Student: A lone tryptophan sits on a strand of our target, ribonuclease P protein component 2 from Methanococcus maripaludis. What suits the surface around it?

The target sequence is: MLKTLPPTLREKKRYVALEIIYEMELSQKDVISVVRNALLNYSGVLGCSRTNPWLIDYGHPYGILRISREEVDTLRSSLSLMGEHKKKPINIRIIGISNSVKHIREKFLHVPHEPYYKVIQKLKRKGPKK

The starting design, an 84-residue helical minibinder, is: SREAEEIIESLRDIAREIKENGEDLYELIQAYLEELEKGGEEGEEKRRRMLNRIEIQIDFQMQNMSEFIEGARELEEVLRRASQ

Backbone model:
Amino acid sequence: MLKTLPPTLREKKRYVALEIIYEMELSQKDVISVVRNALLNYSGVLGCSRTNPWLIDYGHPYGILRISREEVDTLRSSLSLMGEHKKKPINIRIIGISNSVKHIREKFLHVPHEPYYKVIQKLKRKGPKK
Amino acid sequence: SREAEEIIESLRDIAREIKENGEDLYELIQAYLEELEKGGEEGEEKRRRMLNRIEIQIDFQMQNMSEFIEGARELEEVLRRASQ
Repeated sequence: MLKTLPPTLREKKRYVALEIIYEMELSQKDVISVVRNALLNYSGVLGCSRTNPWLIDYGHPYGILRISREEVDTLRSSLSLMGEHKKKPINIRIIGISNSVKHIREKFLHVPHEPYYKVIQKLKRKGPKK
Repeated sequence: SREAEEIIESLRDIAREIKENGEDLYELIQAYLEELEKGGEEGEEKRRRMLNRIEIQIDFQMQNMSEFIEGARELEEVLRRASQ
């Protein structure tokens, strides 16, 4: 049936600041792949499609992801349930959410980065999710 | 019409994104040019990282611009149908 808006316009956007905690610097291709895999594992193909993630900036250890506004909780759950990449511990934290990329860059990307070894120690005390 | 108003609202959001990303891209390009003026072998890695970020932000801007013109063309179709 006819839609009220084209697909690109029905969807309001949200920008999400990410902090990527992994033993080495991931490429931008790996970052978006890890995010998409987390979404697929949590919400399936349709949930990943609805979230429509797009990496719009990346400078290790920070990235900015654009997603559908309705899927912020989906992304949050997906990333919290993800625990490894290439059989090594990984944590991707949401450190800010905004409707403006400028606010993301100004407010969140100067947050001090937590060293990998400290994050891994915390994950060992809590146990891997699953 | 309500359909047209919704499209216009979305176009305003996209225009804001184009403006804000353009400002960020300008600042990053200026920082890159400043690093070029310094020269030196140690600056090569910093410049490479800046170019990678510039590429990502250009790709994002191109997507925003494509979404704008697509939405504007859809708005024109909506307005044309309403005038028939």

Tutor: Mutations in the binder offer clues. The structures are computed, so every binding effect is a prediction rather than a measurement.

Student: The first round tries Q30L in helix 1. What would you anticipate for binding?

Tutor: Essentially no predicted change. Neither the polar glutamine nor the greasy leucine gives the binder a reliable placement on the target. The starting design remains our baseline, the best design so far.

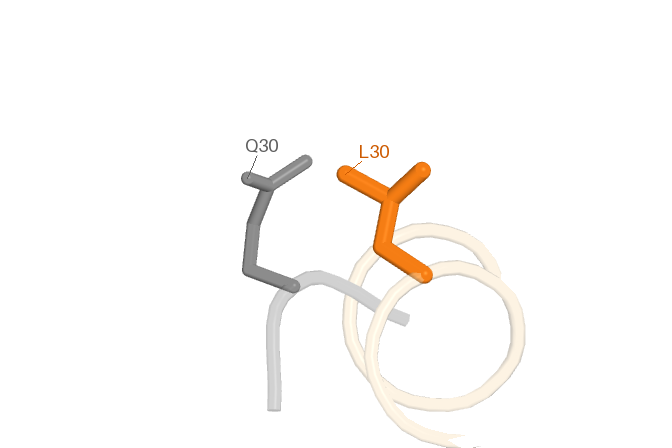
Q30L has no target residue near enough to draw; close-ups show old side chains in gray, new ones in orange and target residues in blue. Here and below, any dashes link polar atoms that lie close in one sampled model; a bond that most other predictions lack is treated as absent in the text.

Student: Would R16H in helix 1, with I56H and F60L in helix 2, hurt the binder's grip?

Tutor: No, predicted binding stays just as poor. Two histidines and a smaller hydrophobic side chain leave the docking uncertain, with no contacts to interpret. None is kept.

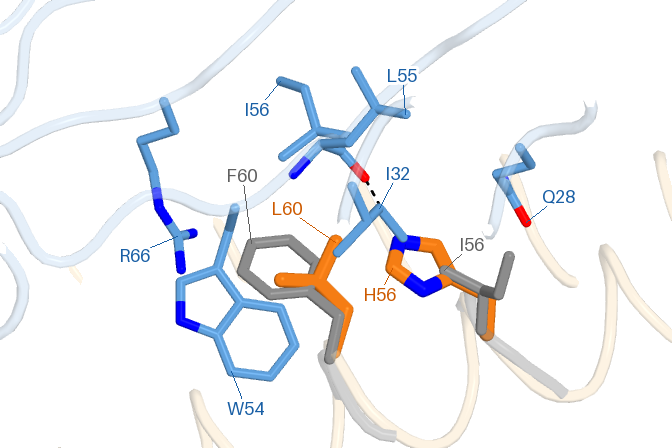
I56H and F60L near target Q28, W54, I56 and R66, with the old binder laid onto the new pose.

Student: Does Q63M, in helix 2, retain less affinity than the baseline?

Tutor: No, its expected affinity is equally poor. Trading an amide for a flexible nonpolar chain still defines no binding mode, so the glutamine stays.

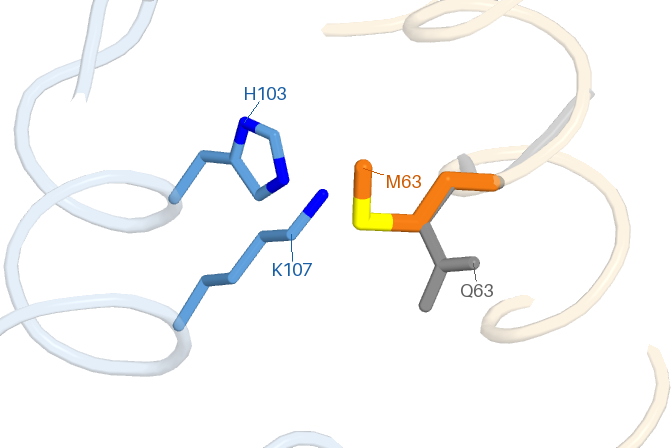
Q63M near target H103 and K107, with the old binder superimposed on the new pose.

Student: How would you classify I14Y, in helix 1: binding increased, decreased or unchanged?

Tutor: Unchanged, by prediction. The larger aromatic side chain does no more than isoleucine to settle the binder, and it is dropped.

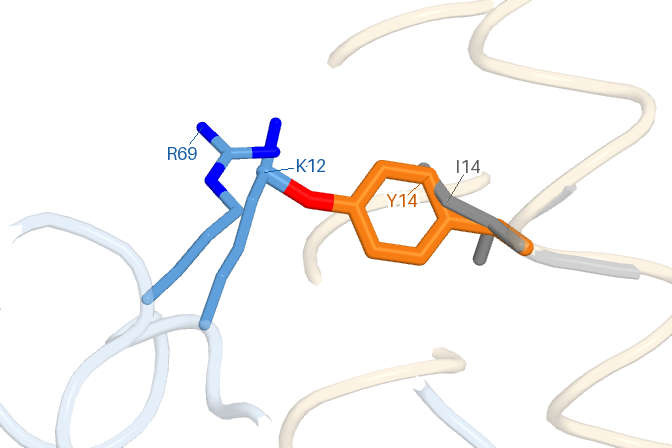
I14Y near target K12 and R69, with the old binder overlaid on the new pose.

Student: Does pairing Q30L with E74F, in helix 2, make a weaker binder?

Tutor: No, a stronger one is predicted, and it becomes the baseline. The binder now has a credible placement, with F74 resting against target L5, while L30 makes no lasting contact. Since Q30L alone did not help, E74F makes the difference in this background. A phenyl ring plausibly suits that loop leucine better than a charged glutamate does.

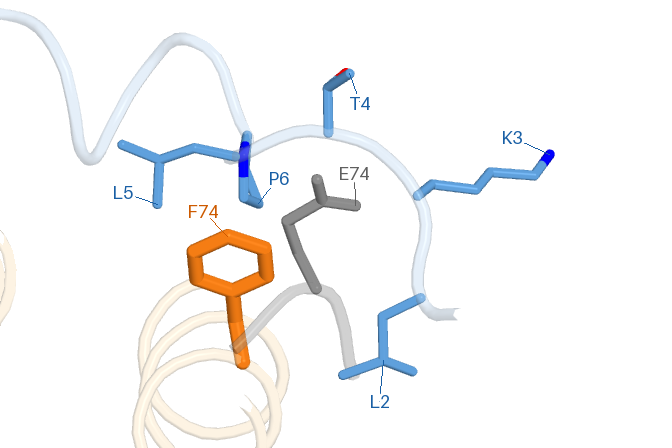
E74F beside target L2, K3, T4, L5 and P6.

Student: What would you expect from S10A and E27R in helix 1, together with Q63R?

Tutor: A slight predicted improvement, and all three carry forward. Binder S10 grazes target L9 and K12, whereas alanine grazes only L9. Position 27 has no stable contact either way. R63 lies against target W54, the tryptophan, as the glutamine did, but brings a positive charge near target R66. These contacts do not clearly explain the gain, and no single mutation can claim it.

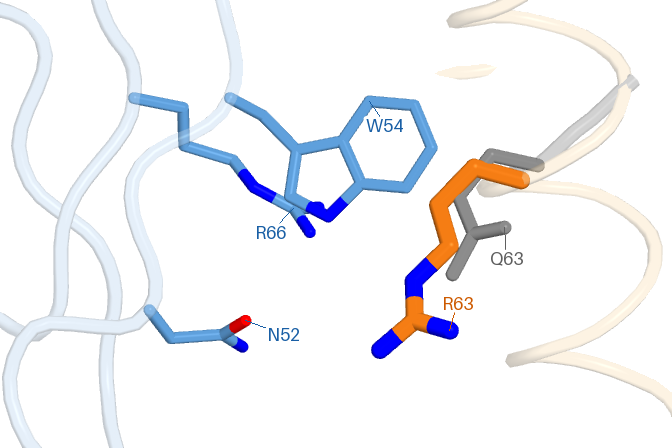
Q63R beside target N52, W54 and R66.

Student: Would E67Q and R73W, both in helix 2, hurt the grip?

Tutor: Yes, they are predicted to weaken binding, and the baseline stands. Binder E67 touches target T8 and forms a salt bridge with target R66, while binder R73 has no regular partner. After the mutations, the docking becomes uncertain. Neutralizing the salt bridge is a likely cause, though the new tryptophan could also contribute.

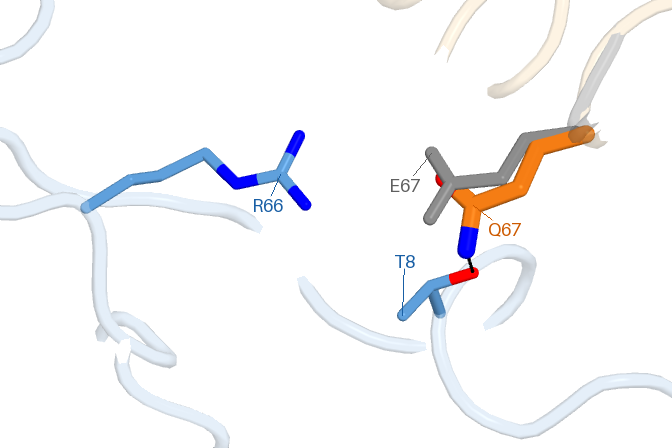
E67Q near target T8 and R66, with the old binder laid onto the new pose.

Student: With the reversions R63Q and F74E, does the binder retain less affinity?

Tutor: No, it retains about the same computed affinity, and the baseline stays. Position 63 keeps touching target W54. F74 lies along target K3 through P6, whereas E74 meets P7 as the binder shifts. Binder E17 loses its salt bridge and N64 its hydrogen bond, both to target R66, but binder E3 and I7 reach target P7, and binder E6 reaches T8. Those contacts may compensate, so F74 is not indispensable here.

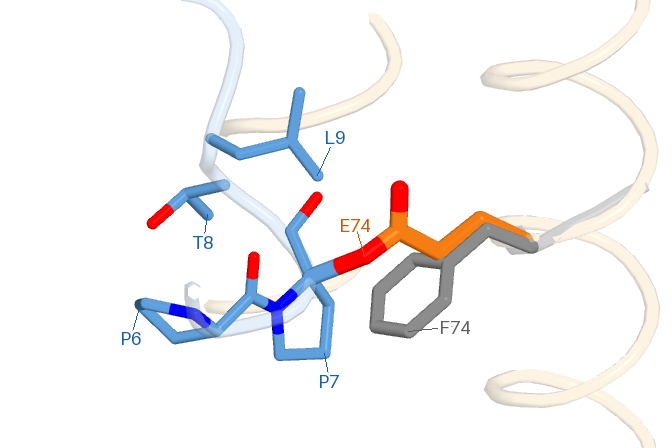
F74E near target P6, P7, T8 and L9, with the old binder superimposed on the new pose.

Student: Is binding increased, decreased or unchanged by R49E and G71W, in helix 2?

Tutor: Decreased, in the prediction, so neither is kept. Binder R49 forms a salt bridge with target E25, and G71 just brushes target L9, but the variant cannot be placed reliably. Reversing the charge could repel E25, and tryptophan could crowd a spot where glycine fits. This round cannot separate the two.

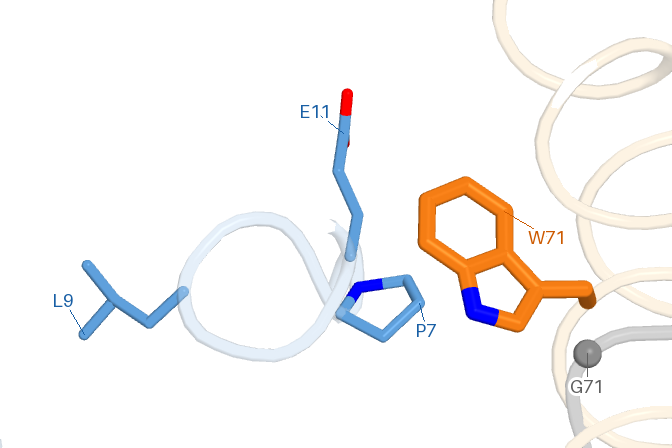
G71W beside target P7, L9 and E11.

Student: Does L51K, in helix 2, make this a weaker binder?

Tutor: Yes, weaker as modelled, and the baseline holds. Neither side chain consistently touches the target, so the effect looks indirect, perhaps through altered helix packing. Binder R53 gains contact with target Y58 and G59, and binder Q57 with target D57. However, binder E17 loses its hydrogen bond to target Y15 and its salt bridge to R66, and binder I56 leaves target L55.

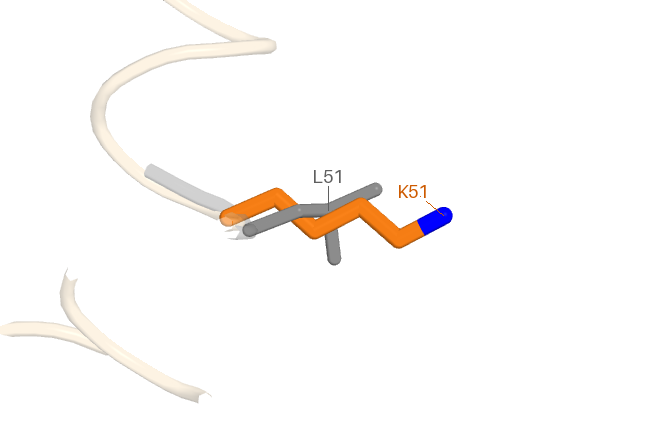
L51K, with no target residue close enough to draw.

Student: Suppose R63Q and F74E come with L75V, also in helix 2. What would you anticipate?

Tutor: A slight decline in predicted binding, so they are set aside. Q63 still meets target W54, E74 touches target P6 and P7, and position 75 has no steady partner before or after. The binder shifts, bringing helix 1 against target T8 and parting binder I56 from target Y58. Since the reversions alone were about neutral, valine may carry the small cost, perhaps because it favors helices less than leucine does.

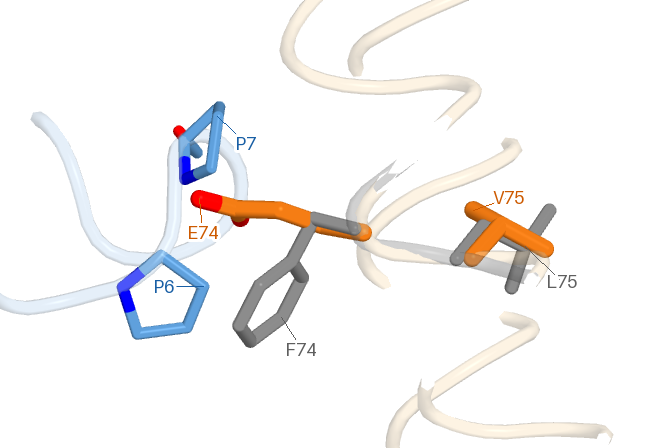
F74E and L75V with target P6 and P7, the old binder overlaid on the new pose.

Student: Would I7L in helix 1, with F60I and E70Q in helix 2, hurt the grip?

Tutor: Yes, predicted binding weakens sharply, and all three are discarded. In the baseline, binder I7 touches target L5, F60 nestles against target W54, I56 and R66, and E70 has no consistent contact. The variant has no dependable placement. Isoleucine may be unable to cover the sheet as the broad ring does, although the other mutations could share the blame.

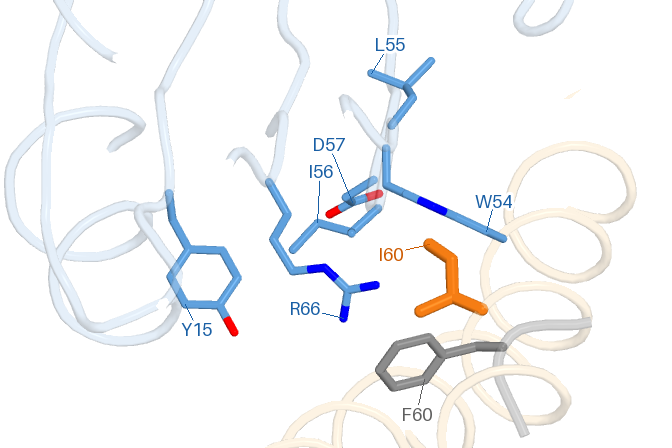
F60I among target Y15, W54, I56 and R66.

Student: Does N64V, in helix 2, retain less affinity than the baseline?

Tutor: No, it holds far more predicted affinity and becomes the baseline. The asparagine forms a hydrogen bond with target R66, whereas valine only skims that residue, so the contacts alone do not explain the gain. One possibility is that the bond never repays the cost of stripping water from the amide, making a small nonpolar group a better fit.

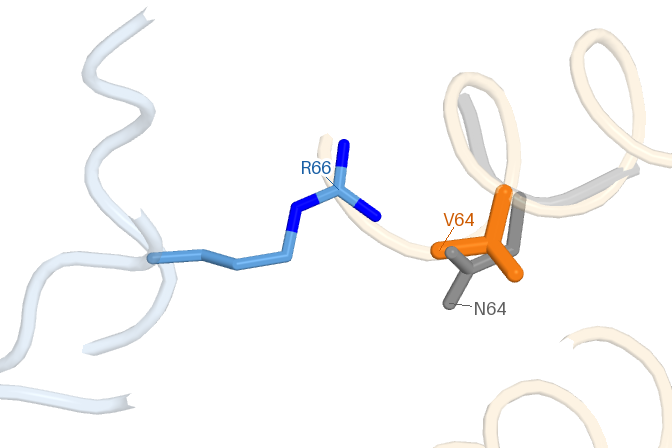
N64V beside target R66.

Student: How would you classify L51K, Q57M and Q61E together, all in helix 2?

Tutor: Predicted binding is greatly increased, and all three are kept. Binder Q57 makes a hydrogen bond to target D57, while M57 instead lies against target R105, perhaps along its hydrocarbon stem. Positions 51 and 61 make no stable contact before or after. Binder E20 gains hydrogen bonds to target S100 and the V101 backbone, and binder E17 settles against target Y15, though binder I56 leaves target L55 and binder F60 leaves target W54. Methionine is a tempting explanation, but it is never tested alone. L51K by itself was harmful earlier, so it may merely be tolerated here.

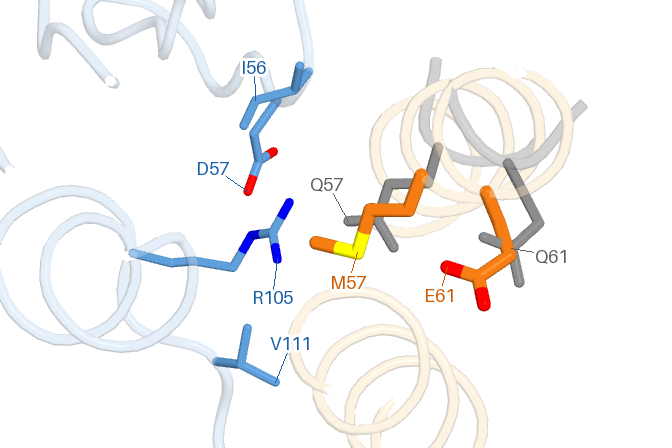
Q57M and Q61E with target I56, D57, R105 and V111.

Student: Which design is best overall?

Tutor: That last one, with a confidently modelled interface and far better predicted binding than the start. It carries S10A, E27R, Q30L, L51K, Q57M, Q61E, Q63R, N64V and E74F.

Its sequence is: SREAEEIIEALRDIAREIKENGEDLYRLILAYLEELEKGGEEGEEKRRRMKNRIEIMIDFEMRVMSEFIEGARFLEEVLRRASQ

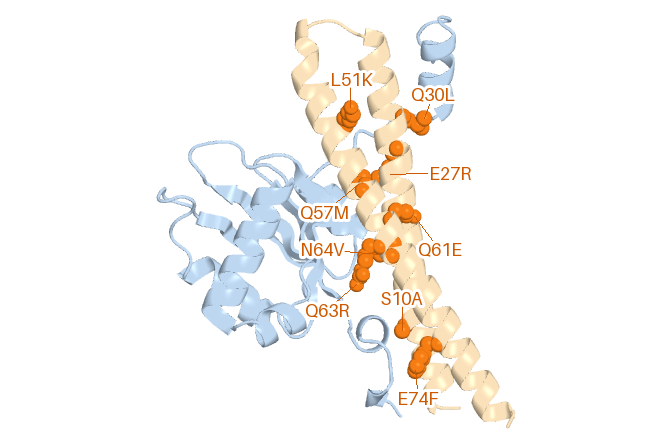
The final complex, with the target pale blue, the binder pale orange and side chains that differ from the start as orange spheres.

Student: So what does this target want from a binder?

Tutor: The predictions favor nonpolar side chains over its sheet, with binder I56 against target I56 and Y58, and the ring of binder F60 against target I56 and R66. Near the target's N-terminus, binder I7, A10 and F74 cover L5, P6 and L9, though F74 can be replaced in some backgrounds. Valine over asparagine at binder position 64 is the clearest single preference, and methionine at 57 belongs to a favored combination.

Around these, the best model pairs opposite charges: binder E17 and E67 with target R66, D13 with target K12, D24 with target R105, E34 with target K122, R48 and R49 with target E25, and R53 with target D57. Most of these pairs are untested by mutation.

The predictions disfavor combinations that neutralize binder E67, reverse R49 while enlarging G71, or remove the F60 ring. They also argue for care at binder positions such as 51, where a mutation can cost binding without touching the target.